# Designing a nanobody against a DeoR family regulator: what each replacement did

The residue to look at first on this target is a proline. It is rigid and greasy, its side chain offers no hydrogen bond, and it sits in a loop beside a small hydrophobic patch. The target is a DeoR family transcriptional regulator from Vibrio taketomensis, possibly only one domain of it. The binder is a nanobody, numbered here sequentially along the chain.

Target sequence: MLAQQRKSIIEAMVKEKGSLKVSDLSEEFNVSQETIRRDIDKLQEECTNIVKIHGGVCYVSDNGVPSTVRKNLLVEEKLELAKISFFN

Starting nanobody: EVQLVESGGGLVQAGGSLRLSCAASGSSRGDTSTRWYRQAPGKQRELVASISSDGYRRYVDSVKGRFTISRDNAENTLYLQMNSLKPEDTAVYYCWDISPFGGLKAYWGQGTQVTVSS

Co-folded model of the target and the binder:
């Protein structure tokens, strides 16, 4: 999986779950925690709704309210769509 | 637990300058991302400036080149230097921080009023 695709999936997952731990993302993508932190740094620079926190990343609305929405089924679907889209 | 206190607001003429401060108390924040928001009368609260844990600074376009965000980690203090102020900058300015403790939680200051007269 390319780094650009991984970043896009992380952004979608954080938006749906509200927050994610670096350790969980490292396991999900089978990459080092350092690699995940670099992805998050890049995402934070690209998107004002992505905020790096201690040990993780969260999604924040335009007015500063952290997201607490849970969308567990949608996260799984987005992972599959991203994989399909990327290989076509 | 973190408490945030803004200061430095006031009345200033257009073209003037103000420096806002946000002191954190209760515990050391360490290297977290922190931000300034503002809310003008009748408007939704908007991001003004942010500084990430690694020092990356971001500004909304309307304040670029006029405002500077900075922080002093030894003093646990966030600053917003506001130059070339315009009447459109009139708002309550809020300091913002976020902590993973006790679930994801945002911390807000009480706000400081900035009024820019023409």

That proline is P66. In the starting model, the target's I53, C58 and P66 formed a greasy surface met by three residues of the binder's CDR3: I98, L104 and A106. Close by, the binder's W96 covered the target's V51, V60 and G64 and made a hydrogen bond to the backbone of G64.

The rest of the site was more polar. In CDR1, the binder's S33 hydrogen-bonded to the target's Q44, and R35 reached the backbone of T48. In CDR2, R58 bonded to the backbone of E45 and lay against T48, Y56 rested on E45, and D54 sat near D41 and E45, acid close to acid. Framework residues Y37, R45, L47 and W108 filled in around T48, N63 and G64.

All the verdicts below derive from a predicted interface score, and the structures are models too; nothing was measured. Each mutant was built on the best design so far, called the parent.

## 1. I98 and P100

The first mutant changed I to L at position 98 and P to G at position 100, both in CDR3. I98 touched the target's I53 and P66, while P100 had no steady contact. The score barely moved, so the parent was kept. L98 now reached V51, I53, C58 and P66, and G100 still touched nothing steadily. L and I are both greasy and equal in size, which may be why the swap was tolerated, though the wider contact brought no predicted gain.

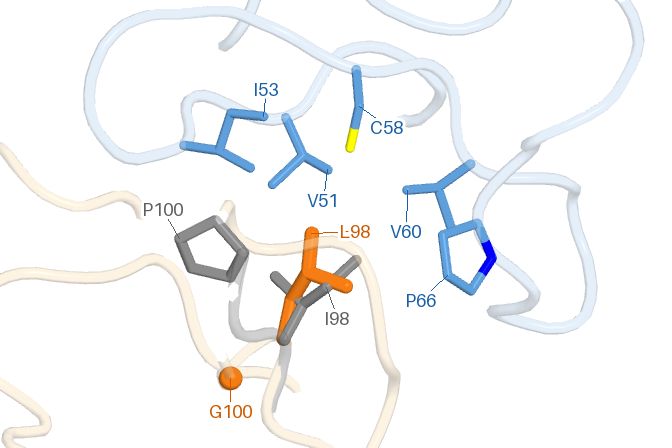
The replacements I98L and P100G, with the old side chains in gray, the new ones in orange and target residues including V51, I53, C58 and P66 in blue. Dashes in these pictures mark polar contacts in a single prediction; the description keeps to bonds found in a majority of the models.

## 2. I98 and L104

Here I became Y at position 98 and L became R at position 104. The old I98 lay on the target's I53 and P66, and L104 on C58 and P66. The modelled interface deteriorated sharply, and the parent stayed. No reliable bound arrangement emerged, so there were no new contacts to read. A likely reason is that R carries a charge into a greasy patch, but the two replacements were not separated.

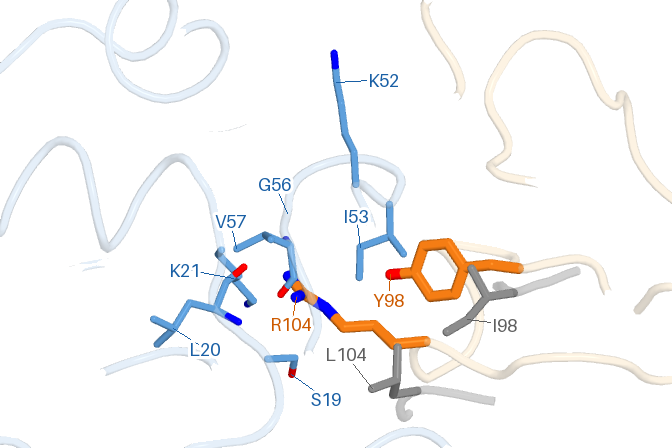
The replacements I98Y and L104R laid onto the parent's pose, near the target's K21, K52 and I53.

## 3. R58 and W96

This mutant replaced R with L at position 58 in CDR2, and W with V at position 96 in CDR3. R58 held the backbone of the target's E45 and lay against T48. W96 covered V51, V60 and G64 and bonded to the backbone of G64. It scored far below the parent, which was retained. The model gave no trustworthy pose. Neither L nor V has a polar side chain, so both side-chain hydrogen bonds were probably lost; which loss mattered more is unknown.

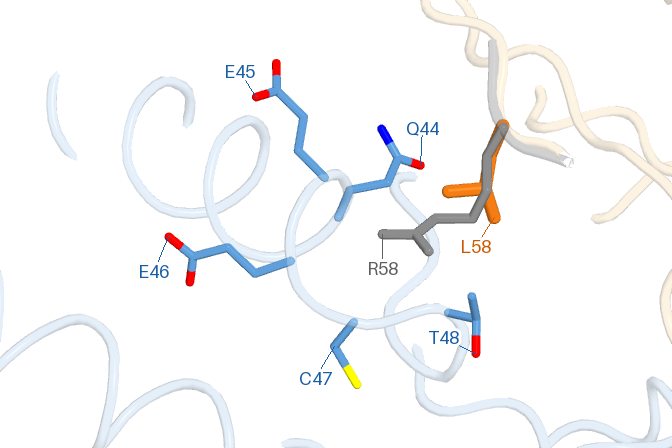
The replacement R58L laid onto the parent's pose, near the target's E45 and T48.

## 4. W96 and A106

W was changed to T at position 96, and A to I at position 106. W96 had the contacts just described, and the small A106 touched the target's P66. The predicted effect was strongly negative, so the parent carried on. Again the binding pose could not be trusted. T is much smaller than W and lacks its aromatic surface, which may have left V51 and V60 poorly covered, but the change at 106 could also have contributed.

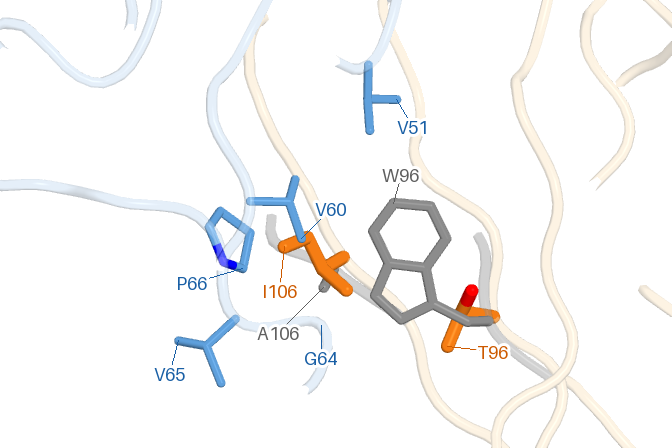
The replacements W96T and A106I laid onto the parent's pose, near the target's V51, V60, G64 and P66.

## 5. S33, S52, D54 and A106

Four replacements came together: S to Y at position 33, S to N at 52, D to H at 54 and A to M at 106. S33 bonded to the target's Q44, S52 only grazed Q44, D54 sat near the acids D41 and E45, and A106 touched P66. By the score the mutant was far inferior, and the parent remained. With no dependable pose and four changes at once, the cause can't be assigned. Removing the acid at 54, which looks sensible on charge alone, did not rescue this combination.

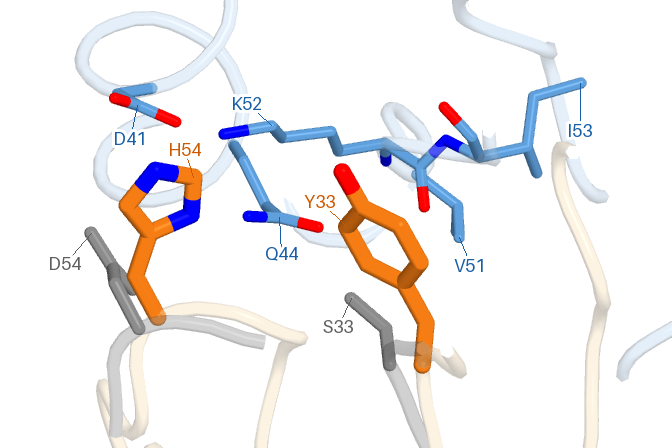
The replacements S33Y and D54H laid onto the parent's pose, near the target's D41, Q44 and V51.

## 6. S33 and S53

S became N at position 33 and S became G at position 53. S33 hydrogen-bonded to the target's Q44, while S53, in CDR2, made only slight contact with K52. The modelled interface improved, and this mutant became the new parent. N33 kept the bond to Q44 and also lay against V51; G53 had no steady contact. Elsewhere, the binder's F101 now touched K21 and I53. N is polar like S but longer, which probably let it keep the bond while covering more surface, though the share owed to G53 is unknown.

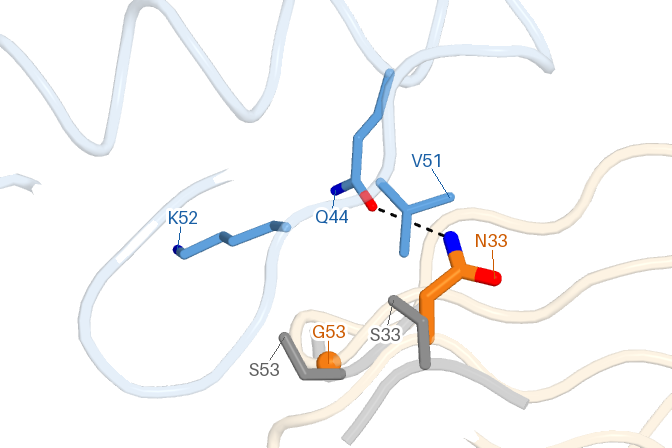
The replacements S33N and S53G, near the target's Q44, V51 and K52.

## 7. S52 and Y56

In CDR2, S was replaced by Y at position 52 and Y by N at position 56. S52 grazed the target's Q44, and Y56 rested on E45. The mutant scored far below the parent, which was kept. Y52 did settle against Q44, but N56 hardly met E45, and the binder's N33 lost its contact with V51. One aromatic ring had in effect been exchanged for another in a different place, and the new one probably did not make up for what was lost.

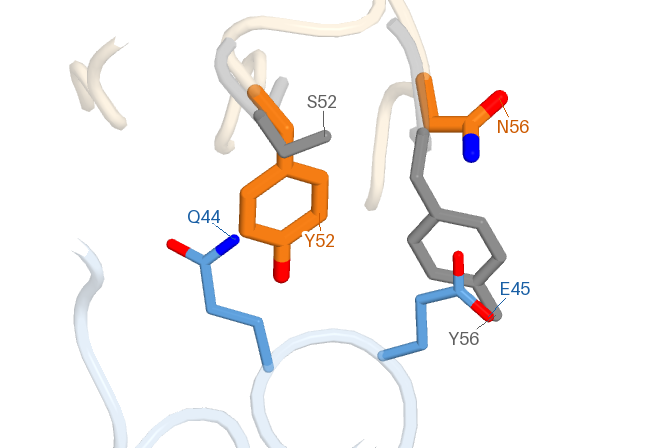
The replacements S52Y and Y56N, near the target's Q44 and E45.

## 8. R35, S52, Y56 and S99

This mutant combined R to L at position 35, S to G at 52, Y to S at 56 and S to G at 99. R35 bonded to the backbone of the target's T48, and Y56 lay on E45. S52 and S99 made only marginal contact, with Q44 and I53 respectively. The predicted effect was strongly negative, and the parent stood. No pose was reliable. L cannot make the hydrogen bond that R35 made, a plausible part of the failure, but the loss of the ring at 56 is tangled up with it.

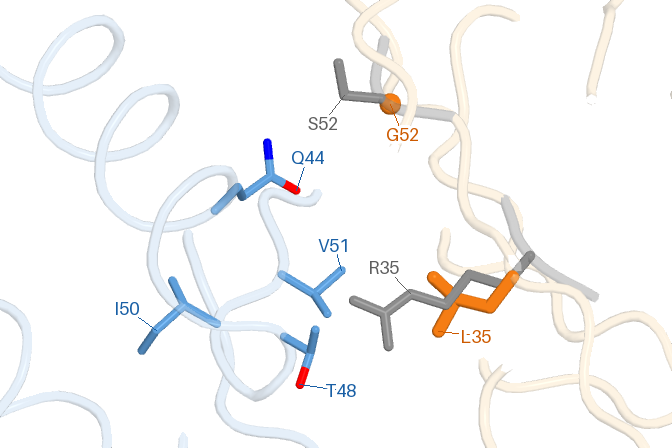
The replacements R35L and S52G laid onto the parent's pose, near the target's Q44, T48 and V51.

## 9. N33 and F101

N was changed to D at position 33, and F to Y at position 101. N33 bonded to the target's Q44 and lay on V51. F101 touched S19, L20, K21 and I53, and its backbone hydrogen-bonded with the backbone of H54. The result was far inferior by the score, so the parent was unchanged. No convincing pose was found. D is about the size of N but negatively charged, which may suit this spot less well; the added hydroxyl at 101 is an equally open suspect.

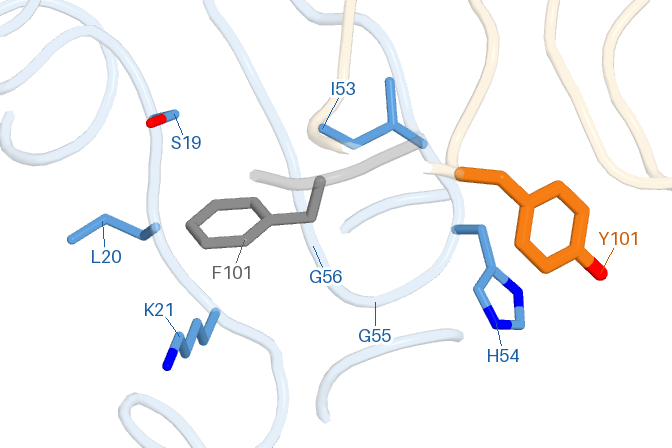
The replacement F101Y laid onto the parent's pose, near the target's K21, I53 and H54.

## 10. L104

A single replacement this time: L to I at position 104. L104 lay against the target's C58 and P66. The interface was predicted to improve, and the mutant became the parent. I104 kept both contacts and added I53, while the binder's P100 now touched H54. I is as greasy and as large as L but branches differently, which probably fitted this patch better.

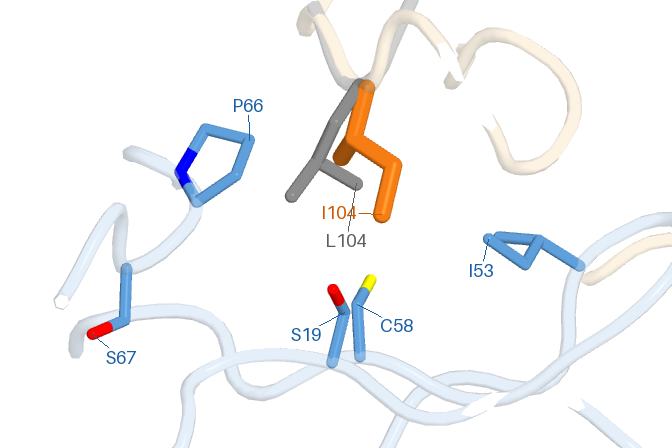
The replacement L104I, near the target's I53, C58 and P66.

## 11. R35, W96, F101 and I104

The four replacements were R to V at position 35, W to S at 96, F to M at 101 and I to Y at 104. R35 held the backbone of the target's T48. W96 covered V51 and V60 and bonded to the backbone of G64. F101 spread over S19, L20, K21, I53 and G55, and I104 met I53, C58 and P66. The mutant scored far below the parent, which continued. The model offered no dependable pose. Four well-connected residues changed at once, so no single one can be blamed.

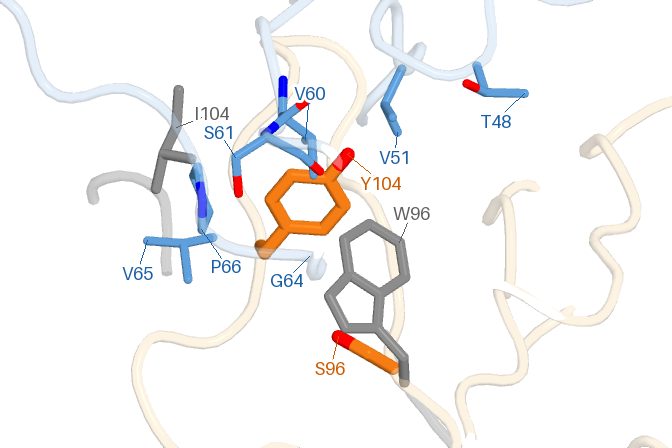
The replacements W96S and I104Y laid onto the parent's pose, near the target's V51, V60, G64 and P66.

## 12. Y56, W96, S99 and F101

Y became W at position 56, W became F at 96, S became Y at 99 and F became H at 101. Y56 rested on the target's E45, S99 skimmed I53, and W96 and F101 had the broad contacts given above. The modelled interface deteriorated badly, and the parent was kept. Once more the pose was unreliable. F keeps an aromatic ring at 96 but cannot form the side-chain hydrogen bond that W96 made to G64, a possible factor among several.

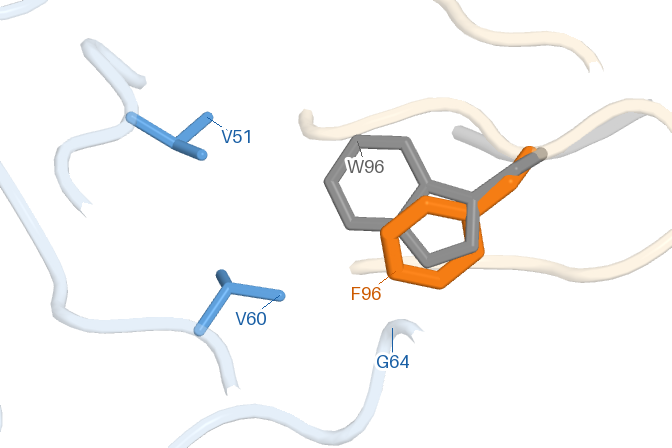
The replacement W96F laid onto the parent's pose, near the target's V51, V60 and G64.

## 13. A106

Only one residue changed: A to I at position 106. A106 touched the target's P66. This mutant was inferior by the score, plainly though not drastically, and the parent remained. I106 still met P66, but the binder's I98 moved its contact from P66 to V51. The larger side chain probably crowded its neighbor without adding a new contact of its own.

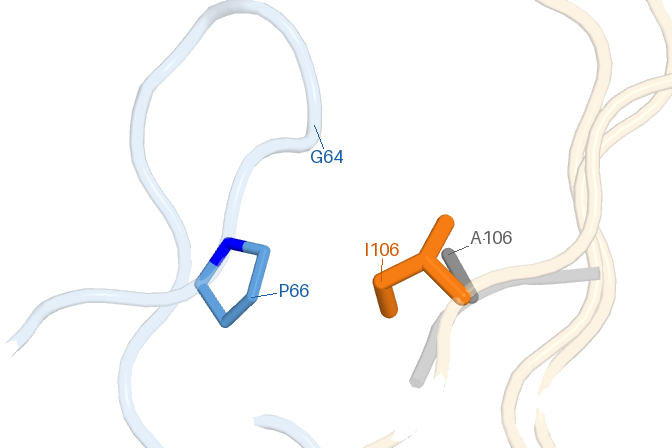
The replacement A106I, near the target's G64 and P66.

## 14. R58

R was replaced by K at position 58. R58 bonded to the backbone of the target's E45 and lay on T48. The score was practically unchanged, so the parent stayed as it was. K58 made the same two contacts. Both side chains are long and positively charged, which likely explains why they were interchangeable here.

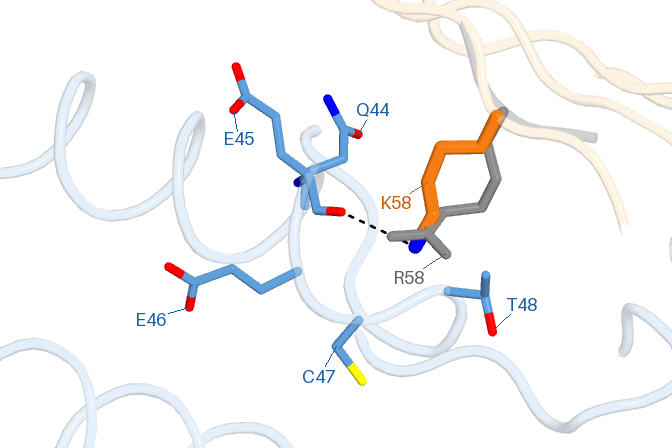
The replacement R58K, near the target's E45 and T48.

## 15. R35, D54, Y56 and F101

This mutant carried R to Q at position 35, D to N at 54, Y to E at 56 and F to I at 101. R35 bonded to the backbone of the target's T48, D54 sat near D41 and E45, Y56 lay on E45, and F101 covered the stretch from S19 to K21 along with I53 and G55. It scored far below the parent, which was retained. No pose could be trusted. E56 would put a negative charge where Y had rested on the acidic E45, a likely handicap, though not an isolated one.

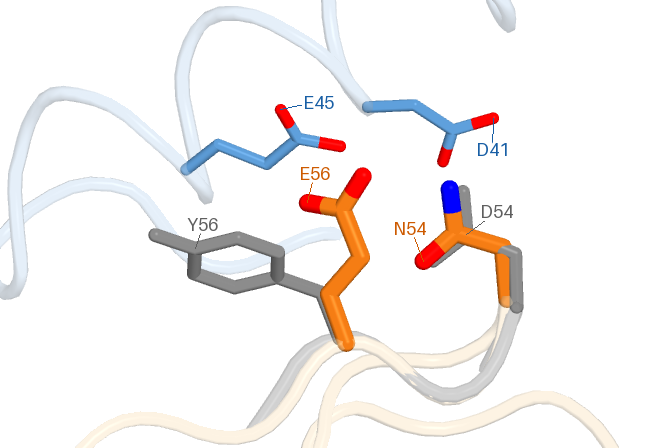
The replacements D54N and Y56E laid onto the parent's pose, near the target's D41 and E45.

## 16. N33

N was changed to Y at position 33, alone. N33 bonded to the target's Q44 and lay on V51. The predicted effect was strongly negative, and the parent was kept. Y33 touched both Q44 and V51, and the binder's W108 gained N63, but the hydrogen bond to Q44 was gone. Extra aromatic surface probably could not repay the loss of that polar contact.

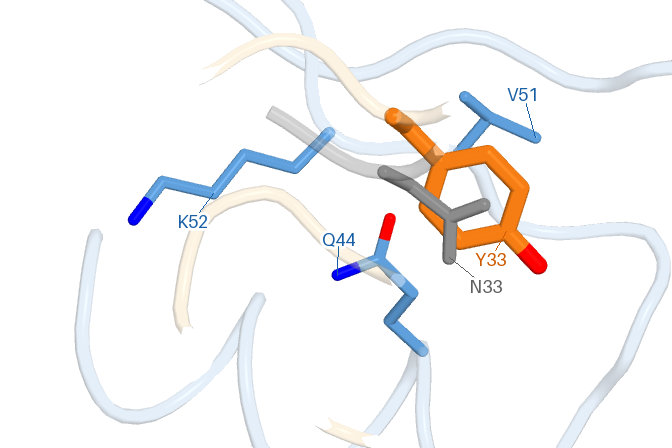
The replacement N33Y, near the target's Q44, V51 and K52.

## 17. R35

Another single replacement: R to Y at position 35. R35 hydrogen-bonded to the backbone of the target's T48. The mutant was far inferior by the score, and the parent carried on. No reliable pose resulted. Y is shorter than R and uncharged, so it probably could not take over R35's role.

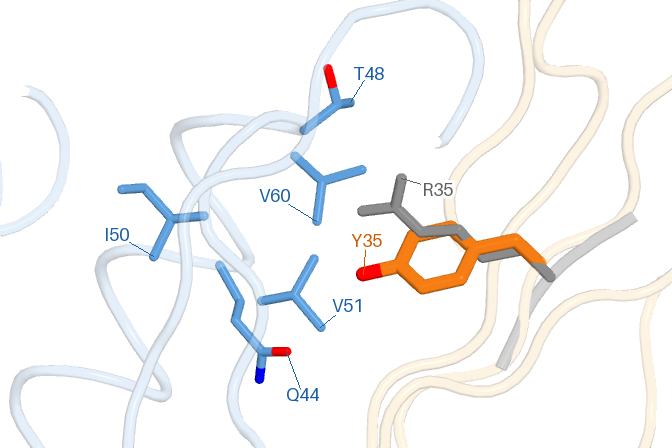
The replacement R35Y laid onto the parent's pose, near the target's Q44, T48 and V51.

## 18. T34, R58, S99 and P100

The replacements were T to P at position 34, R to K at 58, S to D at 99 and P to D at 100. T34 had no steady contact, R58 held E45 and T48 as before, S99 skimmed the target's I53, and P100 touched H54. The modelled interface improved, and this mutant became the parent. K58 kept both of R58's contacts, P34 and D99 had none that lasted, and D100 only skimmed I53. The binder's R29 now met H54, and N33 lay on Q44 and bonded to the backbone of K52, giving up V51. The contacts don't show which replacement brought this about.

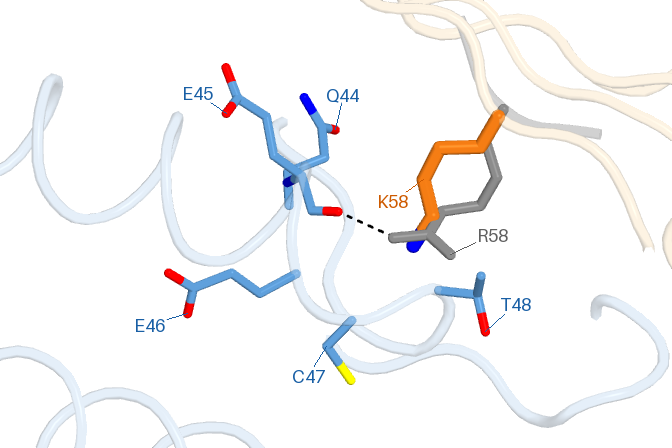
The replacement R58K in this mutant, near the target's E45 and T48.

## 19. D31 and A106

D was replaced by L at position 31, and A by V at position 106. D31 had no steady contact, and A106 touched the target's P66. The mutant scored below the parent, which was left in place. V106 still met P66, L31 touched nothing steadily, and the binder's N33 lost its packing against Q44. Added bulk at 106 may again have been unhelpful, but D31 changed too.

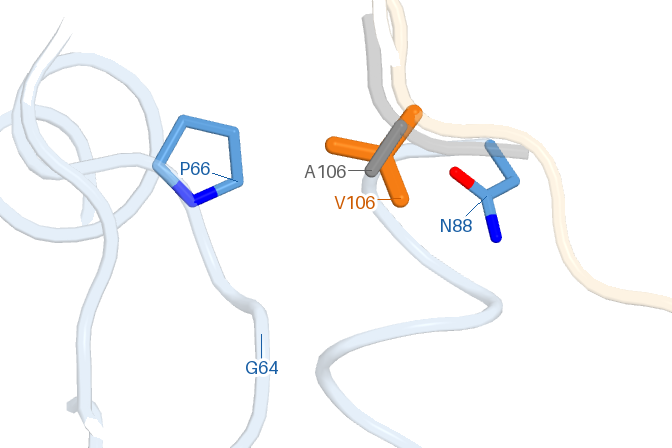
The replacement A106V, near the target's G64 and P66.

## The best design and what this target wants

The best design was the mutant with P34, K58, D99 and D100, which also carried N33, G53 and I104 from earlier rounds. It was predicted to be far better than the starting nanobody, with a confidently modelled interface.

Final nanobody: EVQLVESGGGLVQAGGSLRLSCAASGSSRGDTNPRWYRQAPGKQRELVASISGDGYRKYVDSVKGRFTISRDNAENTLYLQMNSLKPEDTAVYYCWDIDDFGGIKAYWGQGTQVTVSS

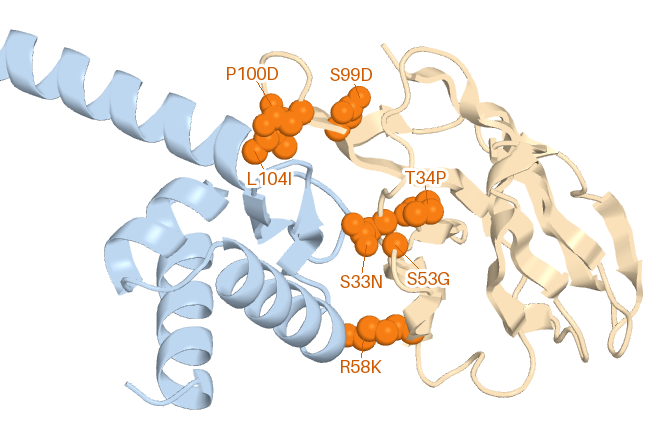
The whole final complex, with the target in pale blue, the binder in pale orange and the side chains that differ from the start as orange spheres.

The predictions favor a binder that is greasy in the middle of CDR3 and polar at a few fixed points around it. Against the target's I53, C58 and P66, use medium-sized aliphatic side chains: I at 104 beat L in a clean comparison, and at 98 either I or L seemed acceptable. Keep 106 small. I alone was worse there, and V and M appeared only in combinations that lost.

At position 33, favor a compact, uncharged polar residue that can bond to the target's Q44. N did well, while Y alone was strongly disfavored. Keep R at 35 to hold the backbone of T48: Y alone failed badly, and L, V and Q each sat in failing combinations. At 58, a long basic side chain works, and R and K looked equivalent.

W96, F101 and Y56 deserve caution. Every mutant that altered any of them fell far below its parent, but always with other changes, so their individual importance is suspected, not shown. D54 is also unsettled: it sits near the target's acidic D41, yet H and N were tried only in failing groups.

Above all, avoid adding bulk at 106, trading the polar contact at 33 for an aromatic ring, or giving up R at 35. Charge against the greasy patch around P66 is probably unwise too, though R at 104 was never tested alone.